# An antibody against a PIN domain, edit by edit

The starting design was an antibody Fv that sat across a mostly helical face of its target, a PIN domain-containing protein from Actinomycetes. All structures and binding outcomes described here are computed predictions, untested by experiment.

Target: MSGTWVLDSEALSLYLRGDRAMTARLAVASKRDVRVITSAATIVEADPQGAHTARLAWALSRLVVEPVTKETAKEAITRMKDSGRTGGHKYALDAIVAATARAAQPPVTVLTSDLDDLKPLCGKQVEVRQV

Starting design: VH: EVQLVESGGGLVQPGGSLRLSCAASGFTFSNSLAHWVRQAPGKGLEWVGWISLSSGATDYADSVKGRFTISADTSKNTAYLQMNSLRAEDTAVYYCARQYLKKFYWGQGTLVTVSS VL: DIQMTQSPSSLSASVGDRVTITCRASQDIGLELAWYQQKPGKAPKLLIYSADTLQSGVPSRFSGSGSGTDFTLTISSLQPEDFATYYCQQSFEPRLTFGQGTKVEIK

Predicted starting complex, target first:
Amino acid sequence: MSGTWVLDSEALSLYLRGDRAMTARLAVASKRDVRVITSAATIVEADPQGAHTARLAWALSRLVVEPVTKETAKEAITRMKDSGRTGGHKYALDAIVAATARAAQPPVTVLTSDLDDLKPLCGKQVEVRQV
Amino acid sequence: EVQLVESGGGLVQPGGSLRLSCAASGFTFSNSLAHWVRQAPGKGLEWVGWISLSSGATDYADSVKGRFTISADTSKNTAYLQMNSLRAEDTAVYYCARQYLKKFYWGQGTLVTVSS
Amino acid sequence: DIQMTQSPSSLSASVGDRVTITCRASQDIGLELAWYQQKPGKAPKLLIYSADTLQSGVPSRFSGSGSGTDFTLTISSLQPEDFATYYCQQSFEPRLTFGQGTKVEIK
């Protein structure tokens, strides 16, 4: 296994909209046998209105959707504490993405539009790449 | 091992109805799609429609939209194709296929003949 | 819908021949192309997905190439069990489409 790529909500949203760069990235992942995953929690933020349609269903059928377990939630709490991101619930979804990434088969890369939020939550063992 | 078994095919008169089933074993991914694809005698493959096993979202080919309905019972790991207002041109072997990630898994097909 | 055009519609070949089948998409589909083999009375069998990735259990004499709009299936040395009809299929958009098929027959 050549590793894991994790899509946060913005990366997933780009894929839903058919963004050319994101589509090309996933084609590369397919060729390199990279496992592409997203958290079930990410779906909530990627398409809050009106894309529970055929397009979303099709996109999700092409990804591994990881559940949010009790262990994922506990790790997310730890990641918020250890990175100093404890103010309110602002970081909860990003922390769940980070926890999902930290549990995945390495090497792990998180694809996100916001390096500043995801890098501290993910820690050094997870690469974070802007999309 | 993935196995898909279609059933419910047979002879039906124009204007009639028929319901096909596709039971799967060895395949339980909830965010997969179930497709129906048909092949008229001596012809190529024609996509009919699909359903998402997780959300129930569907889509259909224009040639069958309004006449065919795809549904699923996830507790039985089974997809269904309800065919109404059948026409002679609907005569075909109907295959189900399950799609997860980049791969498709196919059943053996069931023959539907629409003839007076 | 994305139209898939295969060429040729049929061909005759001998065991040991190199066989090439082409598929053209009506728009850029990247690498979202699969090749299937179908024998009479049987379901289509997946050979290649993502344009060039061989499905597990498929002999290495089968290969795929191409990207964008032009794709090729090659059988490097035709075997008796390879006489069949071959289809390309795009999965770039959810509404799947197939090429019309290429029948490979014994010369």

Binder residues are marked heavy or light and numbered sequentially along each chain, not by an antibody scheme.

The heavy chain covered the target helix from Thr53 to Arg62 and the segment after it. Heavy Trp50 and Leu33 lay against the helix, while heavy Asn31 and Leu101 hydrogen-bonded to the backbone near its end. Light Leu31, Ser50 and Phe92 reached a second target helix, spanning Arg20 to Lys31. Light Glu32 and Asp52 formed salt bridges with target Arg62 and Lys31, respectively.

## Heavy CDR3 and light CDR1

In trial 1, heavy S55R + heavy L101T + light L31I lowered predicted affinity. Heavy Leu101 had packed against target Arg62, Leu63 and Val64. Threonine kept the backbone hydrogen bond to target Ser61 but lost that packing. This may have outweighed the new contacts of heavy Arg55 with target Ala57 and light Ile31 with target Ala27.

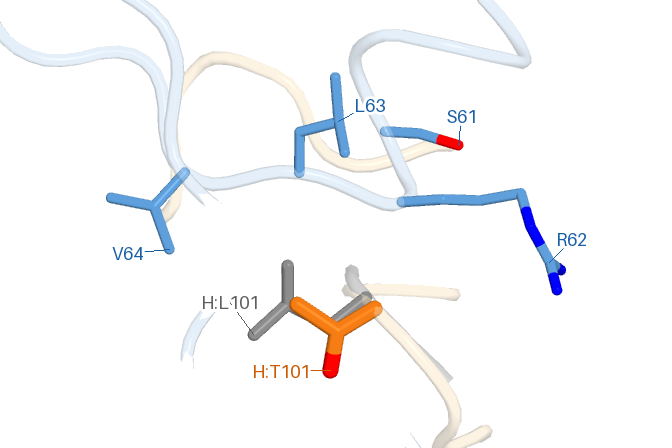
Heavy L101T beside target Ser61, Arg62, Leu63 and Val64, with the old side chain gray, the new one orange and target residues blue. Here and below, any dashes link polar atoms that lie close in one sampled model; some don't hold up in repeat predictions, and the text doesn't count them.

The light L31Q variant in trial 2 kept about the same computed affinity and was not carried forward. Leucine had rested on target Lys31, whereas glutamine only grazed Lys31 and Ala27, suggesting that the leucine contact contributed little.

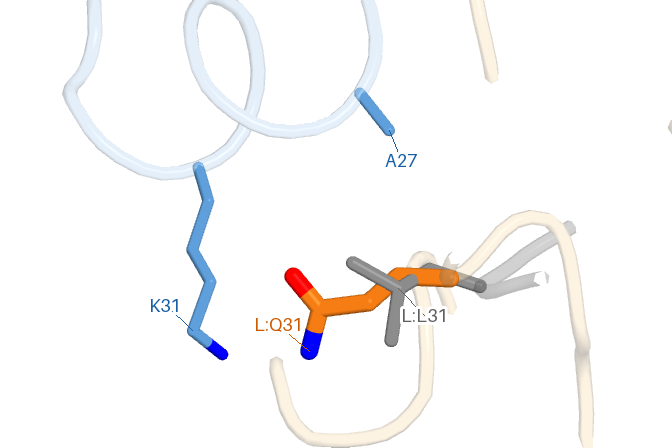
Light L31Q beside target Ala27 and Lys31.

In trial 3, heavy S52E + heavy L101W made the modelled interaction far weaker than at the start. No reliable pose emerged, so there were no new contacts to explain the loss. Tryptophan may have fitted leucine's site poorly, or glutamate may have been unwelcome where serine had brushed target Ala57.

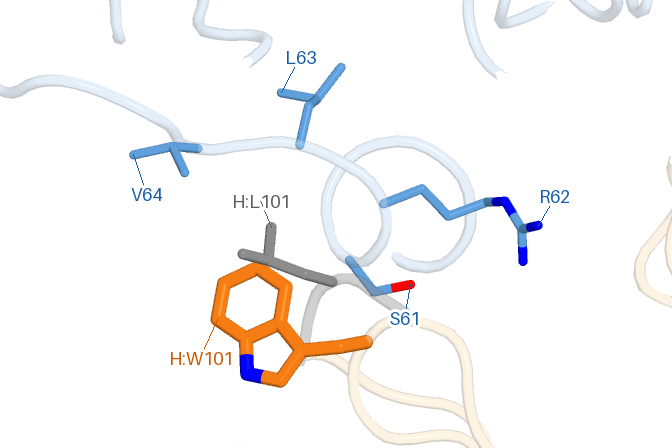
Heavy L101W with target Ser61, Arg62, Leu63 and Val64.

## Heavy CDR1

In trial 4, heavy N31Y raised predicted affinity, giving a new best design so far. Asparagine had hydrogen-bonded to the backbone of target Leu60 and Leu63. Tyrosine gave up those bonds but extended the packing from target Leu60 to Ile43 and Val65. Covering this hydrophobic patch with a ring was probably worth more than hydrogen bonds that water could also supply. Elsewhere, heavy Gln99 gained a hydrogen bond to target Ser61, and light Ser50 lost its bond to target Ser30.

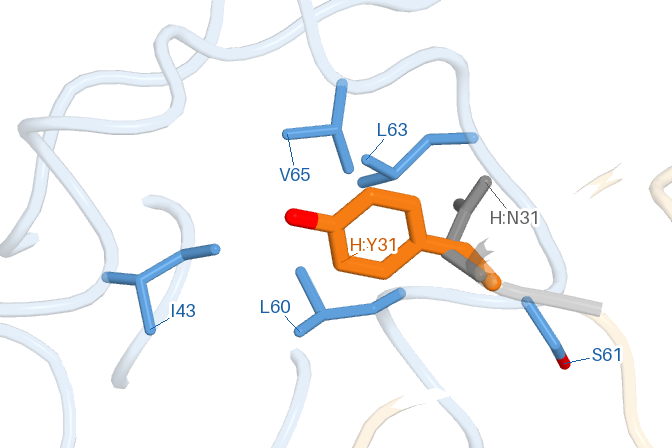
Heavy N31Y among target Ile43, Leu60, Ser61, Leu63 and Val65.

## Light CDR3 and target Arg62

Trial 5's light F92E variant lost affinity in the model. Phenylalanine had leaned on target Thr23, while glutamate only skimmed Thr23, Arg55 and Trp58. Light Pro94 also lost contact with target Arg55. The carboxylate may have paid a cost for shedding water without gaining a salt bridge.

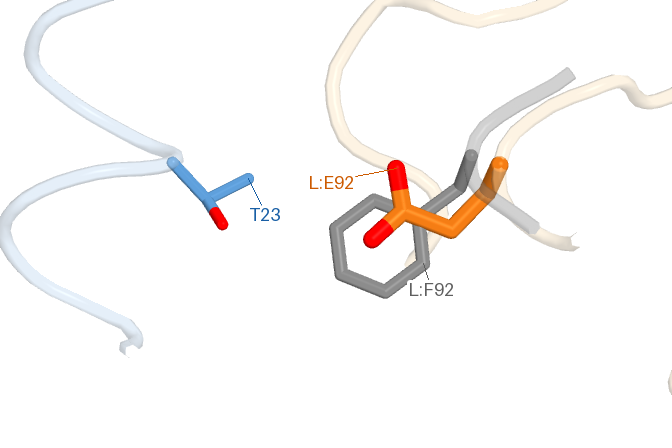
Light F92E beside target Thr23.

In trial 6, heavy F29Y + light E32D + light F92H strengthened the predicted interaction, and all three edits were carried forward. Heavy position 29 had no lasting target contact before or after, and light His92 touched the target only faintly. Light Asp32 kept the salt bridge to target Arg62 with a shorter side chain, and light Ser91 gained hydrogen bonds to that arginine, although light Asp52 lost its bridge to target Lys31. A better fit around the arginine is plausible, but no single edit can be credited.

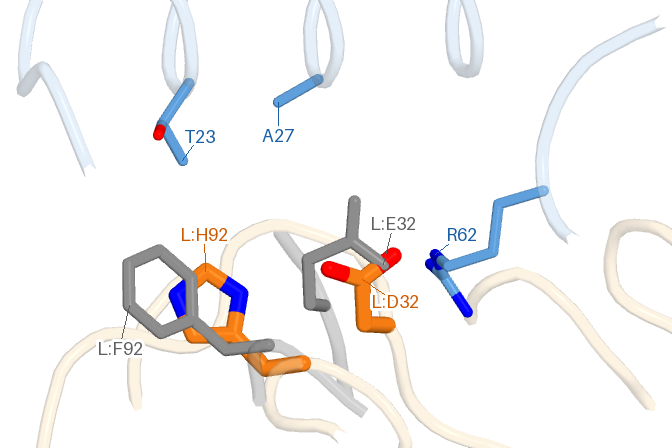
Light F92H and light E32D with target Thr23, Ala27 and Arg62.

## Heavy CDR3 and the surrounding loops

In trial 7, heavy Y100P + light G30I + light S91Y sharply lowered computed affinity. Light Ile30 reached target Thr23 and Ala24, where glycine had made no stable contact. Light Tyr91, however, traded serine's hydrogen bonds to target Arg62 for packing. Heavy Tyr31 also lost target Ile43, and heavy Gln99 lost its bond to target Ser61.

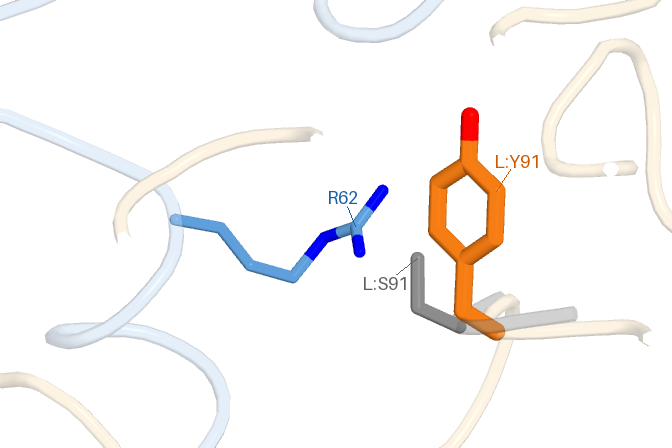
Light S91Y beside target Arg62.

With heavy Y100P alone, in trial 8, the binder suffered a large loss of predicted affinity. It could not be placed reliably, even though heavy Tyr100 had only brushed target Ser61, Leu63 and Val64. Proline restricts the backbone and lacks an amide hydrogen, so it may have distorted the loop between heavy Gln99 and Leu101, which both bonded to target Ser61.

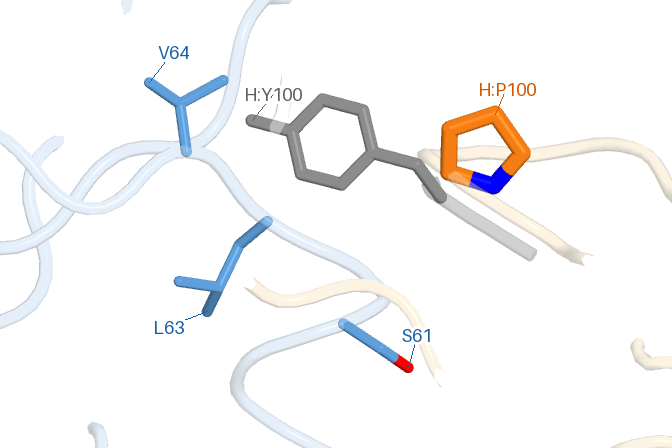
Heavy Y100P with target Ser61, Leu63 and Val64.

In trial 9, heavy Y100P + light G30I made the modelled interaction weaker than in the best design so far. The heavy chain again lost its Tyr31 contact with target Ile43 and its Gln99 bond to target Ser61. Light Ile30, meanwhile, packed against target Arg20, Thr23 and Ala24. The loss was milder than in trials 7 and 8, suggesting that isoleucine partly offset the proline and that light S91Y had done additional harm.

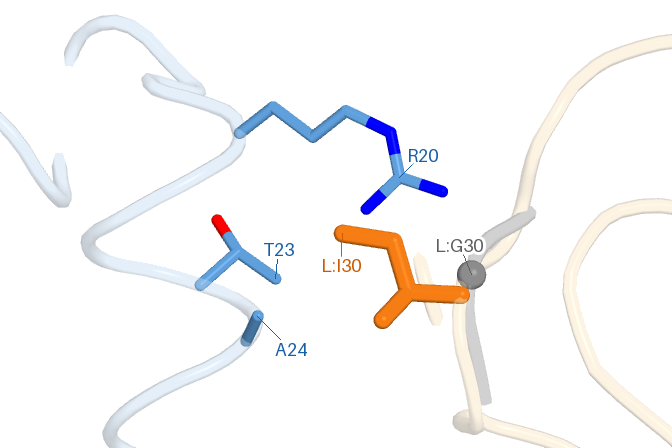
Light G30I beside target Arg20, Thr23 and Ala24, with the old binder laid onto the new pose.

Trial 10's variant, heavy Y31F + heavy L101N + light E93S, should bind far more weakly according to the prediction. Without a dependable pose, the cause stayed open. Light Glu93 had scarcely met target Trp58, and phenylalanine preserved the ring at heavy position 31, so replacing hydrophobic heavy Leu101 with a polar residue is a reasonable suspect.

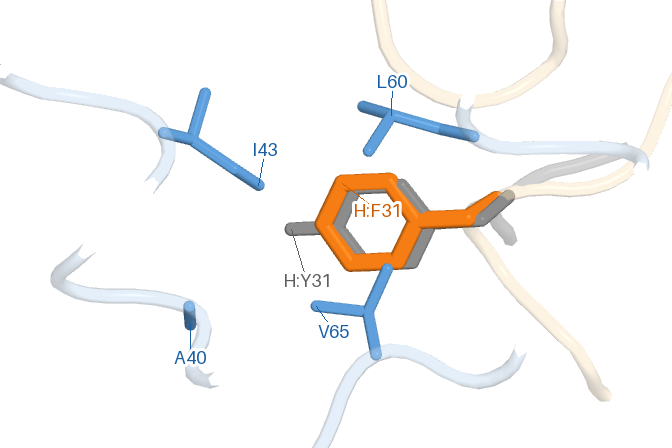
Heavy Y31F with target Ala40, Ile43, Leu60 and Val65.

## The target helix from Arg20 to Lys31

In trial 11, the light G30I + light T53I variant gained predicted affinity and became the best design so far. Neither original residue had held a steady target contact. Light Ile30 now covered target Arg20, Thr23 and Ala24, and light Ile53 lay on target Ser30 and Lys31. Salt bridges formed from light Asp28 to target Arg20 and from light Asp52 to target Lys31.

Isoleucine probably suited this helix because alanine, threonine and the stems of arginine and lysine all offer nonpolar surface. Trials 8 and 9 support a contribution from light G30I, while light T53I was never isolated.

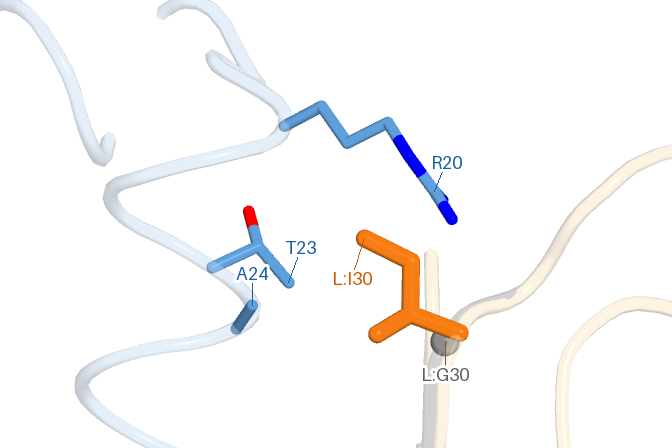
Light G30I with target Arg20, Thr23 and Ala24, the old binder superimposed on the new pose.

## The target helix from Thr53 to Arg62

In trial 12, heavy L33S + heavy S55G + heavy Y100I greatly weakened the computed interaction. No trustworthy pose was available to show why. Heavy Ser55 and Tyr100 had made only glancing contacts, but heavy Leu33 had packed against target Trp58 and Ser61, a role that a small polar serine would probably fill poorly.

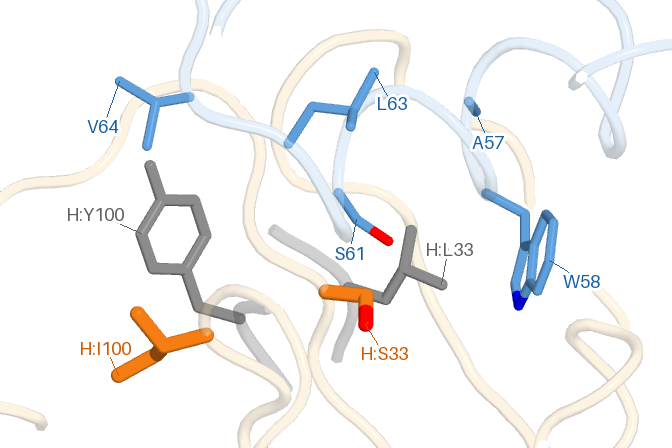
Heavy L33S and heavy Y100I with target Ala57, Trp58, Ser61, Leu63 and Val64.

In trial 13, heavy Y100P, now made alongside both light-chain isoleucines, again cut predicted affinity steeply. Proline made no stable target contact. Heavy Tyr31 lost target Ile43, heavy Trp50 lost target Trp58, and heavy Gln99 lost its bond to target Ser61. A residue that hardly touches the target can apparently matter by positioning those that do.

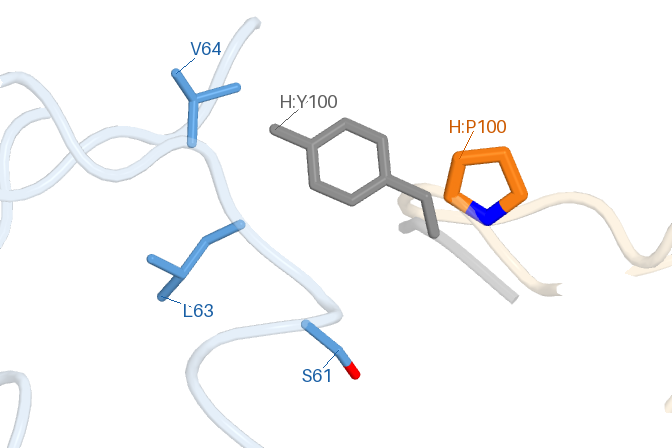
Heavy Y100P shown with target Ser61, Leu63 and Val64.

Trial 14's light S91P variant roughly kept its modelled affinity and was not adopted. Proline gave up serine's hydrogen bond to target Arg62 and only grazed that residue and Trp58. The bond thus seemed dispensable, which points to bulk as tyrosine's likelier problem in trial 7.

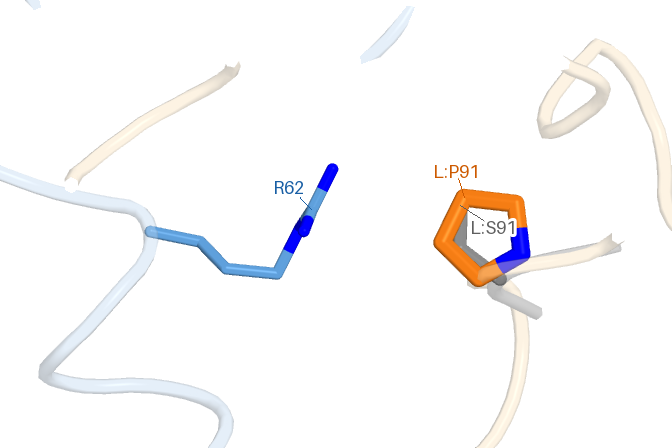
Light S91P beside target Arg62.

In trial 15, heavy A57V left the predicted interaction neither clearly stronger nor weaker, so alanine stayed. Valine extended the contact from target Thr53 to target Ala54 and Ala57, while light Ser91 lost its bond to target Arg62. The extra packing brought no evident net benefit.

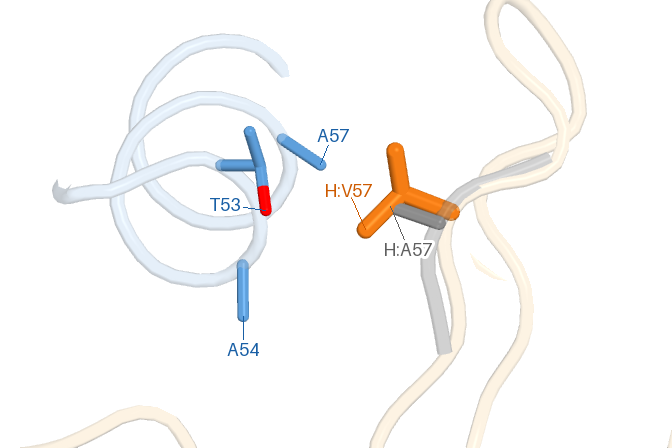
Heavy A57V beside target Thr53, Ala54 and Ala57.

In trial 16, heavy Y31I + heavy S52N + light S91G lowered computed affinity by a wide margin. The pose was too uncertain to interpret. Losing the ring over target Ile43, Leu60 and Val65 is one possible cause, but asparagine near target Ala57 or flexible glycine near target Arg62 could also have contributed.

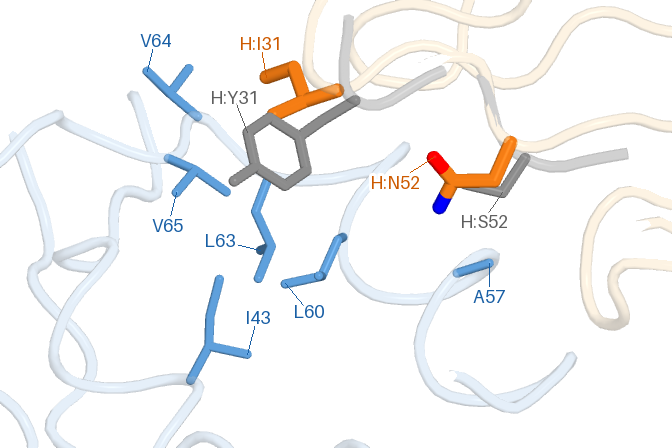
Heavy Y31I and heavy S52N with target Ile43, Ala57, Leu60, Leu63, Val64 and Val65.

## The whole interface

The best design overall came from trial 11 and carried heavy F29Y + heavy N31Y + light G30I + light E32D + light T53I + light F92H. It was predicted to bind far better than the start, with a confidently modelled interface.

Final design: VH: EVQLVESGGGLVQPGGSLRLSCAASGFTYSYSLAHWVRQAPGKGLEWVGWISLSSGATDYADSVKGRFTISADTSKNTAYLQMNSLRAEDTAVYYCARQYLKKFYWGQGTLVTVSS VL: DIQMTQSPSSLSASVGDRVTITCRASQDIILDLAWYQQKPGKAPKLLIYSADILQSGVPSRFSGSGSGTDFTLTISSLQPEDFATYYCQQSHEPRLTFGQGTKVEIK

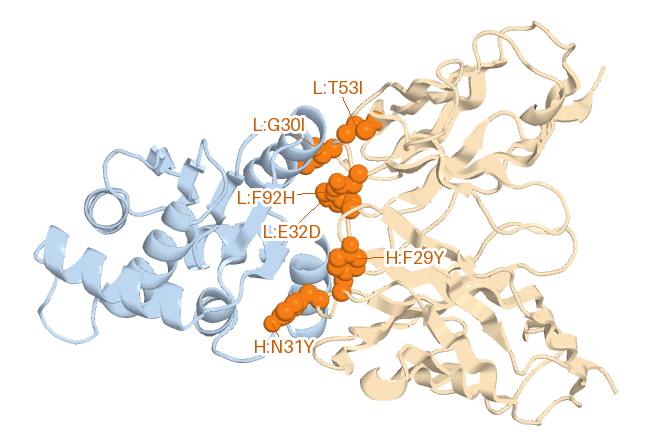
The final complex, with the target pale blue, the binder pale orange and side chains that differ from the start as orange spheres.

On the heavy chain, the predictions favor tyrosine at position 31 over target Ile43, Leu60 and Val65, and hydrophobic Leu33 and Trp50 against target Trp58. They also favor an undisturbed CDR3, with heavy Gln99 and the backbone of heavy Leu101 bonded to target Ser61, and the leucine side chain against target Arg62 and Leu63.

On the light chain, they favor isoleucines at positions 30 and 53, with Asp28 and Asp52 paired to target Arg20 and Lys31, and a compact residue at light position 91.

They argue most clearly against proline at heavy position 100, and also against glutamate at light position 92. Replacing heavy Tyr31, Leu33 or Leu101 looks risky too, although those edits were only tried in combination with others.